The target is the C-terminal domain protein of an IclR-family transcriptional regulator from Treponema: MSDKDEKYNVKIVSRSLAIFDMAAGQEDPFTVQDVMKALQINVNMAYRLLTTMTSAGYLIKNETAGTYTVSLKVLKLFNRALSSIDIRKFALPYMEMLAHRFPEANINLAVLYDGEIVQTDRIDGQVIIKTYFTPGKKVPFNASALGKVLVSELYPEELERIIDKSGGLKEFTVHTITDYAVLQRELQKIREQGYAIDREELILNDNCNAAPIRDSSGKIVAAVSMSAFENYITKEQMDANIYMICETARQISSCLGYMA

The starting binder is a nanobody, numbered sequentially rather than by an antibody scheme: EVQLQASGGGFVQPGGSLRLSCAASGATFDDSIFGWFRQAPGKEREFVSAIIWGDGTFHYYADSVKGRFTISRDNSKNTVYLQMNSLRAEDTATYYCAWQDLGGNFPSPLYWGQGTQVTVSS

Backbone model:
Amino acid sequence: MSDKDEKYNVKIVSRSLAIFDMAAGQEDPFTVQDVMKALQINVNMAYRLLTTMTSAGYLIKNETAGTYTVSLKVLKLFNRALSSIDIRKFALPYMEMLAHRFPEANINLAVLYDGEIVQTDRIDGQVIIKTYFTPGKKVPFNASALGKVLVSELYPEELERIIDKSGGLKEFTVHTITDYAVLQRELQKIREQGYAIDREELILNDNCNAAPIRDSSGKIVAAVSMSAFENYITKEQMDANIYMICETARQISSCLGYMA
Amino acid sequence: EVQLQASGGGFVQPGGSLRLSCAASGATFDDSIFGWFRQAPGKEREFVSAIIWGDGTFHYYADSVKGRFTISRDNSKNTVYLQMNSLRAEDTATYYCAWQDLGGNFPSPLYWGQGTQVTVSS
Repeated sequence: MSDKDEKYNVKIVSRSLAIFDMAAGQEDPFTVQDVMKALQINVNMAYRLLTTMTSAGYLIKNETAGTYTVSLKVLKLFNRALSSIDIRKFALPYMEMLAHRFPEANINLAVLYDGEIVQTDRIDGQVIIKTYFTPGKKVPFNASALGKVLVSELYPEELERIIDKSGGLKEFTVHTITDYAVLQRELQKIREQGYAIDREELILNDNCNAAPIRDSSGKIVAAVSMSAFENYITKEQMDANIYMICETARQISSCLGYMA
Repeated sequence: EVQLQASGGGFVQPGGSLRLSCAASGATFDDSIFGWFRQAPGKEREFVSAIIWGDGTFHYYADSVKGRFTISRDNSKNTVYLQMNSLRAEDTATYYCAWQDLGGNFPSPLYWGQGTQVTVSS
């Protein structure tokens, strides 16, 4: 905190916010004594803070026990803050860690938007073809690990709308899933195992692993992947490292409030 | 509009050599993949070798052919070659070339050439 920030600090506001920090760090409920100890303030000040925060509807007092809990009123603020969070900000540091461990791999982040798979970020590894999978470009949902993750938990009618909008299950290689029943079984496997793979389904000699990023409700909101041509990371090495993309996705999801 | 013509198959004894050619028209070698595949009777088509053009040229081989087969390009022609040395009976198959354009927003579908028969028999 800069000297300028200290000059403009309103101490009573900082103390009220510190009560929320204290409550987040310990088990509910809490007492006036907990506040006095955590904030290093006297009993009169603690009661004035707690009374004000309770009257404003941010705390709930149990009169019989003399204890306090945080009101569900704060949930509206947190939901608004969560809806404004750019998931890329939380994902990029973990994607960079994965990229350091696999410098030849491309690390990608994608979302499902308006029925399309849209890449938002990419950390380049050994890039043979620089123009494909650039941020903002569409990715086939049936032929990419990212796409299969993002559509894996859609209701059948939602999936059918995406298929119709895309013009069907297009074939890119001999390995592409082009049968709806086969796709449904693949998506069920992804739901059960928690990751998707692409073994030359979109591009010959290119292999990908992907895992879902979930928000606090457990909904898939993004997918993260690693990919490389066989010359840099073999199919066997990609298979052996599926755990790494899953762990990366779990860490990002934790930042979004997902509790596995 | 993309046309691929594979040639150079034939009859050879074990330990012998053959060179397959795939002449391309309507295809470019920039930001693309050329692949060789083979299919023996009663078996699925399997990957043999690929050459990839991008910021460099990269070569890939299936484990079963590594060290014996070499994929290459003739700089004077739009032709890709598969040099097959130390041939074995299990290399007997119809060999196909395929091409995939990677220069657009989406990879193209594979374009296939006609097959050429390779028979390795004593």

The site consists mostly of target loops, with Phe229 contributed by a strand. Target Leu204 meets the nanobody's Ile33, Phe37 and Leu110. CDR2 lies against target Ile128, Phe229 and Tyr232, while CDR3 reaches across target Lys138, Pro140, Phe172, Leu202 and Ile203. All structures here, and the effect of every substitution, are computed rather than measured. Each mutant is built on the best design so far, the incumbent, and compared with it.

With asparagine 105 to tyrosine in CDR3, predicted binding is about the same. The asparagine only grazes target Lys137 and Lys138, whereas the ring rests against target Tyr132, Thr134 and Lys137. Binder Leu102 gains a backbone hydrogen bond with target Tyr132, but binder Gln100 loses its bond to the target's Phe172 backbone. Gains and losses may cancel, and the starting design stays.

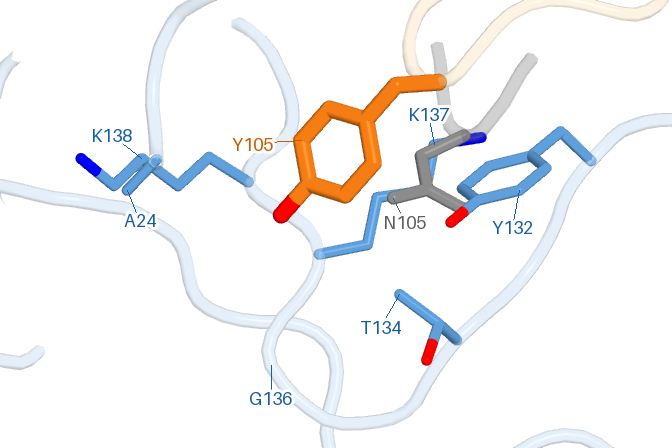
Asparagine 105 to tyrosine near target Tyr132, Thr134 and Lys137, with the old binder overlaid on the new pose, the old side chain gray, the new one orange and target residues blue. The close-ups each come from a single predicted structure, whose polar contacts are dashed; the text follows the consensus of the predictions, so the two can differ.

Pairing isoleucine 33 to valine in CDR1 with phenylalanine 106 to tyrosine in CDR3 gives a mutant predicted to bind far more weakly than the incumbent. Ile33 normally leans on target Leu204, and Phe106 on target Lys138, Pro140 and Phe172. The mutant cannot be placed reliably. Shortening one hydrophobic side chain or adding a hydroxyl to the other could each be responsible.

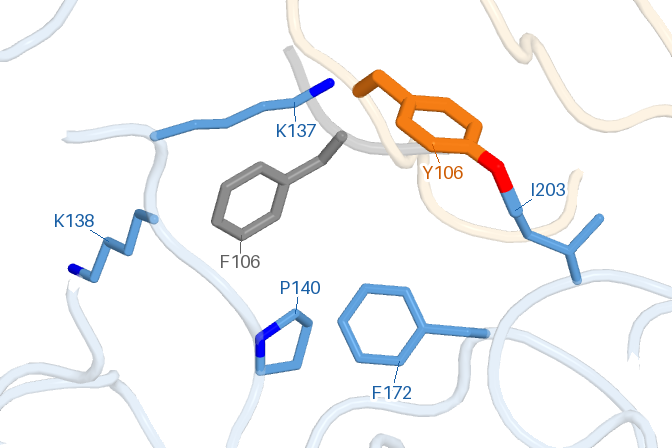
Phenylalanine 106 to tyrosine, with target Lys138, Pro140 and Phe172.

For isoleucine 52 to tryptophan in CDR2 together with leucine 110 to glycine in CDR3, the predicted direction is steeply downward. In the incumbent, Ile52 meets target Phe229, while Leu110 touches target Thr173 and Leu204 and pairs its backbone with that of target Phe172. No dependable complex emerges. Tryptophan may crowd its site, and glycine both removes packing and loosens the backbone, but their effects cannot be separated.

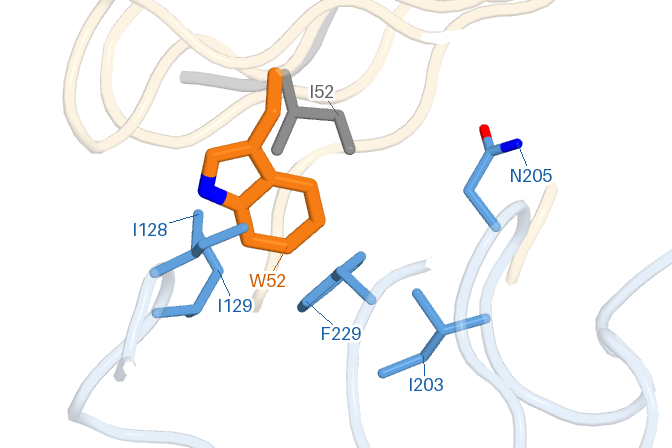
Isoleucine 52 to tryptophan, overlaid on the earlier pose, near target Ile129, Ile203 and Phe229.

Binding after aspartate 55 to valine in CDR2 is predicted to fall. The aspartate only brushes target Ile128, and the mutant's placement is uncertain, so contacts explain little. A beta-branched residue may suit this part of the loop poorly.

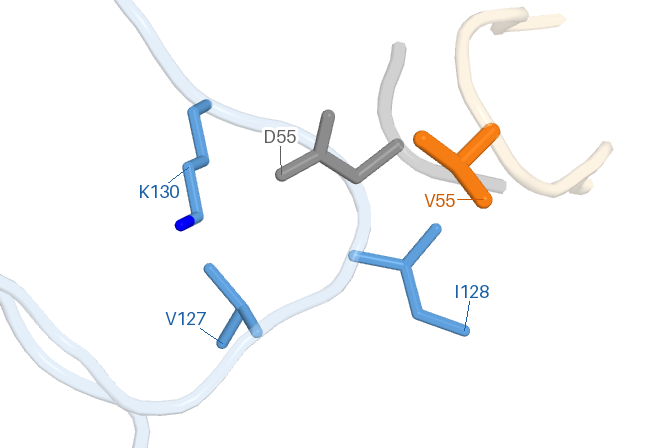
Aspartate 55 to valine, with target Val127, Ile128 and Lys130.

With serine 108 to valine in CDR3, expected binding is greatly reduced. The serine makes only glancing contact with target Phe172, yet the mutant finds no convincing position on the target. I suspect that the shape of the loop depends on this residue.

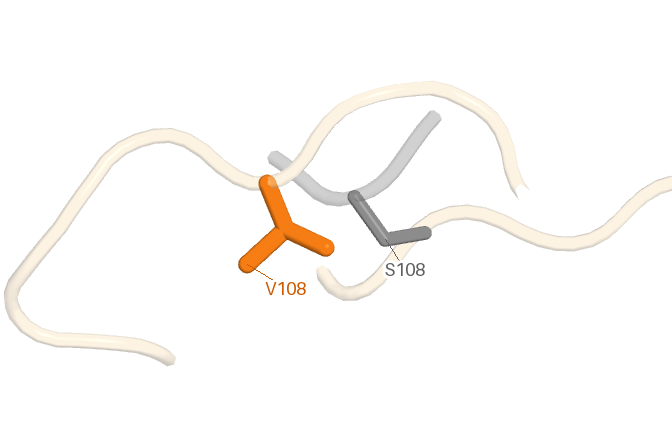
Serine 108 to valine, with no target residue close enough to draw.

Against the incumbent, the mutant with aspartate 55 to glutamate and proline 107 to glycine is modelled as a much weaker binder. The first substitution lengthens an acid beside target Ile128. The second removes a ring that sits against target Leu202 and Ile203 and presumably stiffens CDR3. The proline is a natural suspect, but with paired changes and no trustworthy structure, that remains a guess.

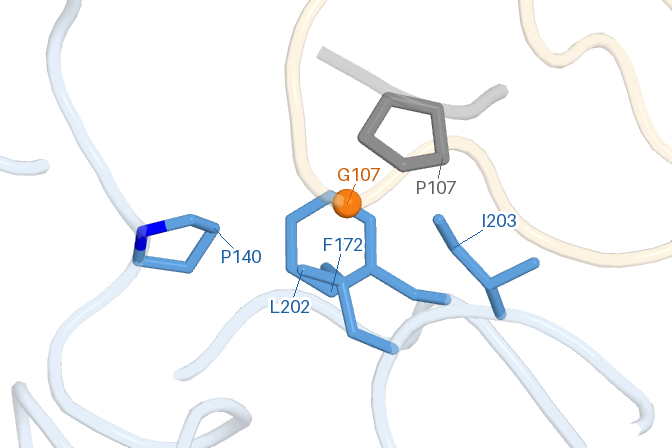
Proline 107 to glycine, overlaid on the earlier pose, near target Leu202 and Ile203.

Phenylalanine 58 to isoleucine in CDR2 sends predicted binding downward. The ring lies against target Ile128 and Tyr232, and the mutant has no well-defined docking position. Isoleucine is still hydrophobic, so its shape, branching close to the backbone, may be the difficulty.

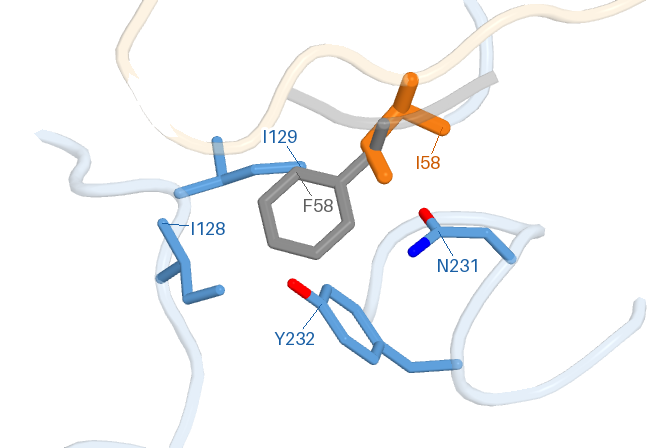
Phenylalanine 58 to isoleucine, with target Ile128, Ile129, Asn231 and Tyr232.

Predicted binding improves after aspartate 55 to glycine combined with phenylalanine 58 to leucine. Gly55 skims target Ile128 much as the aspartate does. Leu58 keeps the contact with target Tyr232 and exchanges Ile128 for Ile129 and Asn231. Elsewhere, binder Phe106 gains target Val139, and binder Gln100 loses its bond to target Phe172. Leucine branches farther out than isoleucine and may fit better, while glycine may relax the loop, but neither can take the credit alone. Both are carried into the new incumbent.

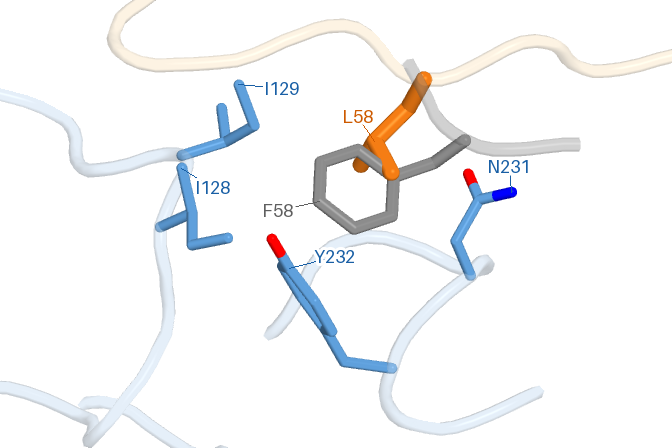
Phenylalanine 58 to leucine, with target Ile128, Ile129, Asn231 and Tyr232.

With threonine 57 to aspartate in CDR2, binding is expected to weaken. Neither residue holds a consistent contact with the target, so the interface offers no direct explanation, and the threonine stays.

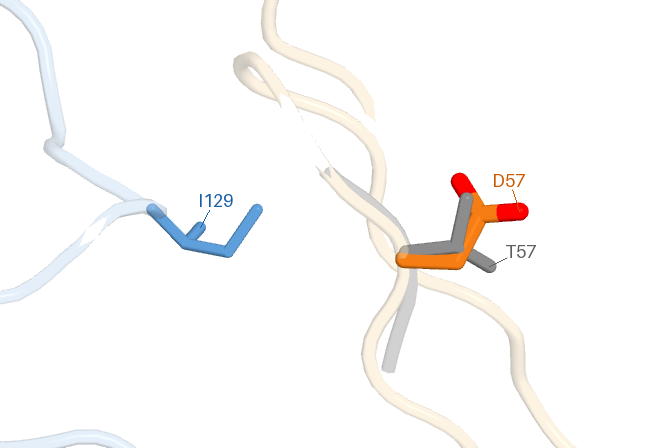
Threonine 57 to aspartate, with target Ile129.

The phenylalanine 106 to isoleucine mutant is predicted to bind far more tightly than the incumbent. The ring spans target Lys138, Val139, Pro140 and Phe172, whereas isoleucine keeps just Pro140 and Phe172. Over in CDR2, Leu58 now reaches target Phe229. A compact aliphatic group plausibly lets the whole nanobody seat better, even though it touches less itself. This mutant becomes the incumbent.

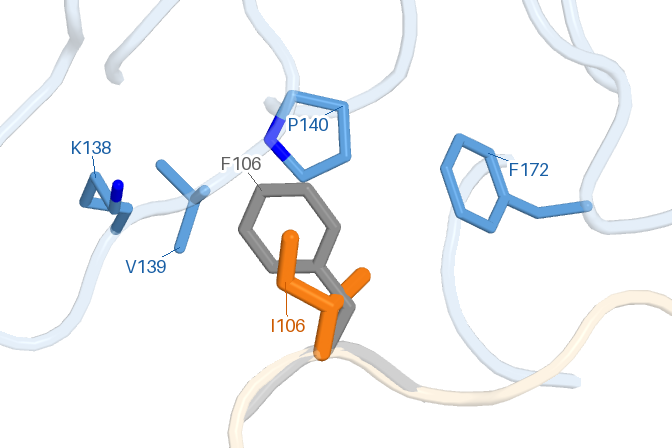
Phenylalanine 106 to isoleucine, with target Lys138, Val139, Pro140 and Phe172.

For isoleucine 52 to serine, the computed trend in binding is sharply downward. A small polar side chain replaces the hydrophobic partner of target Phe229, and no reliable complex forms in the model. Here the position changes alone, which suggests that covering that aromatic ring matters.

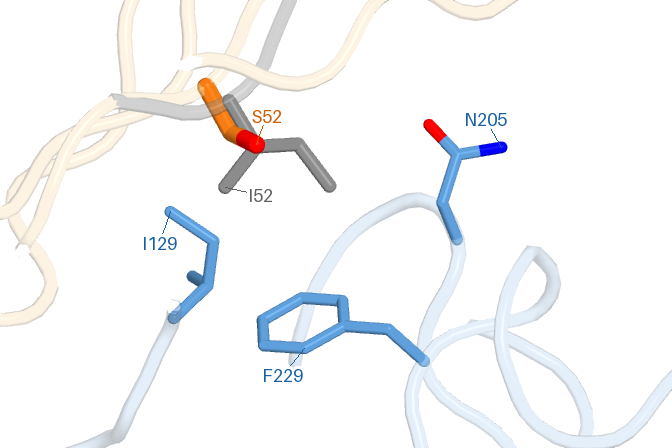
Isoleucine 52 to serine, with target Ile129, Asn205 and Phe229.

After glycine 103 to arginine and serine 108 to tyrosine, both in CDR3, predicted binding is much reduced. Arg103 only grazes target Tyr132, as the glycine does, and Tyr108 adds a faint touch on target Glu27 to the one on Phe172. The extra bulk earns no firm contact and may strain the loop, though either substitution could be to blame.

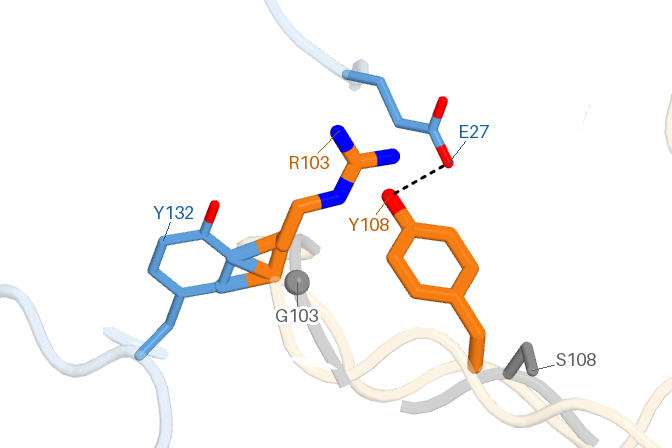
Serine 108 to tyrosine and glycine 103 to arginine, with target Glu27 and Tyr132.

With asparagine 105 to aspartate and proline 109 to leucine, modelled binding drops a long way. Asp105 remains only loosely associated with target Lys137 and Lys138, despite their complementary charge, and slips away from target Tyr132. Leu109 presses on target Phe172, which the proline merely skirts, and binder Leu110 gains target Leu204, but binder Leu58 loses target Phe229. The new charge or the lost proline rigidity may outweigh the added packing.

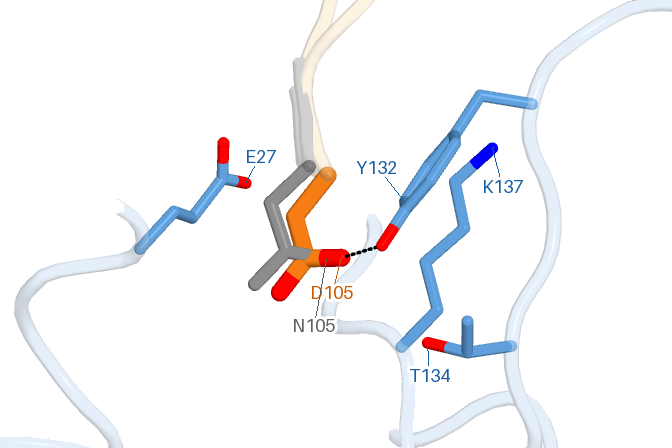
Asparagine 105 to aspartate, with target Glu27, Tyr132, Thr134 and Lys137.

Set beside the incumbent, serine 108 to glycine is predicted to bind more weakly. Contact with target Phe172 stays marginal. The backbone of binder Gly104 gains a hydrogen bond to target Lys137 and binder Pro107 meets target Tyr132, while binder Leu58 again leaves target Phe229. Since larger and smaller replacements both fare poorly, serine probably helps to set the loop's conformation.

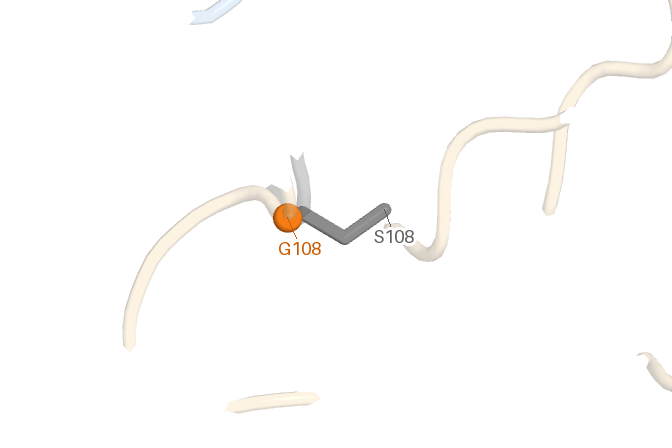
Serine 108 to glycine, with no target residue near enough to appear.

Tryptophan 53 to leucine in CDR2 moves predicted binding upward. The tryptophan has no stable target contact, and leucine just reaches target Ile129. The gains appear in CDR3, where the backbones of Gly104 and Asn105 hydrogen-bond to target Lys137 and Tyr132 respectively, and Pro107 settles against that tyrosine. This time Leu58 keeps target Phe229. The effect seems indirect, perhaps because shedding a bulky ring lets the loops adjust, and the substitution is kept.

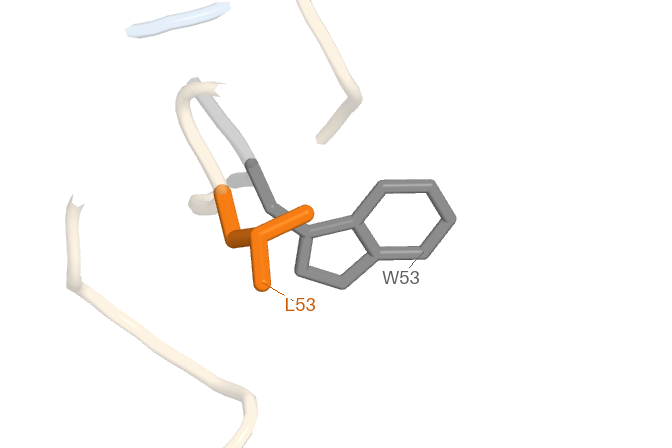
Tryptophan 53 to leucine, with no target residue within drawing range.

That mutant is the best design overall, with a confidently modelled interface and far better predicted binding than the start. It carries tryptophan 53 to leucine, aspartate 55 to glycine, phenylalanine 58 to leucine and phenylalanine 106 to isoleucine: EVQLQASGGGFVQPGGSLRLSCAASGATFDDSIFGWFRQAPGKEREFVSAIILGGGTLHYYADSVKGRFTISRDNSKNTVYLQMNSLRAEDTATYYCAWQDLGGNIPSPLYWGQGTQVTVSS

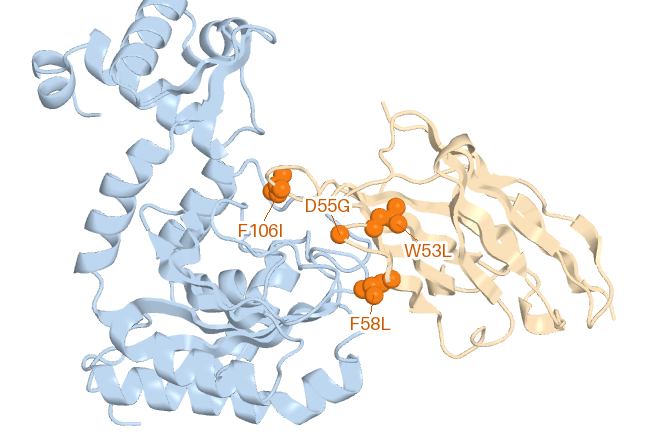
The whole final complex, with the target pale blue, the binder pale orange and side chains that differ from the start as orange spheres.

Against this target, the predictions favor moderately sized aliphatic side chains: binder Ile106 against target Pro140 and Phe172, Ile52 against target Phe229, and Leu58 among target Ile129, Phe229 and Tyr232, supported by Leu53 and Gly55. The modelled interface also retains binder Ile33 and Phe37 around target Leu204, Tyr60 at target Glu230, and hydrogen bonds from Gln100 and Leu110 to the target backbone, though none of these is tested alone.

In CDR3, the predictions favor keeping Ser108 and, less certainly, Gly103, Pro107 and Pro109, while position 105 tolerates tyrosine in the starting design. They argue against a small polar residue at binder position 52, valine at 55, aspartate at 57 and isoleucine at 58. Above all, they favor side chains that fit over extra bulk or extra contacts.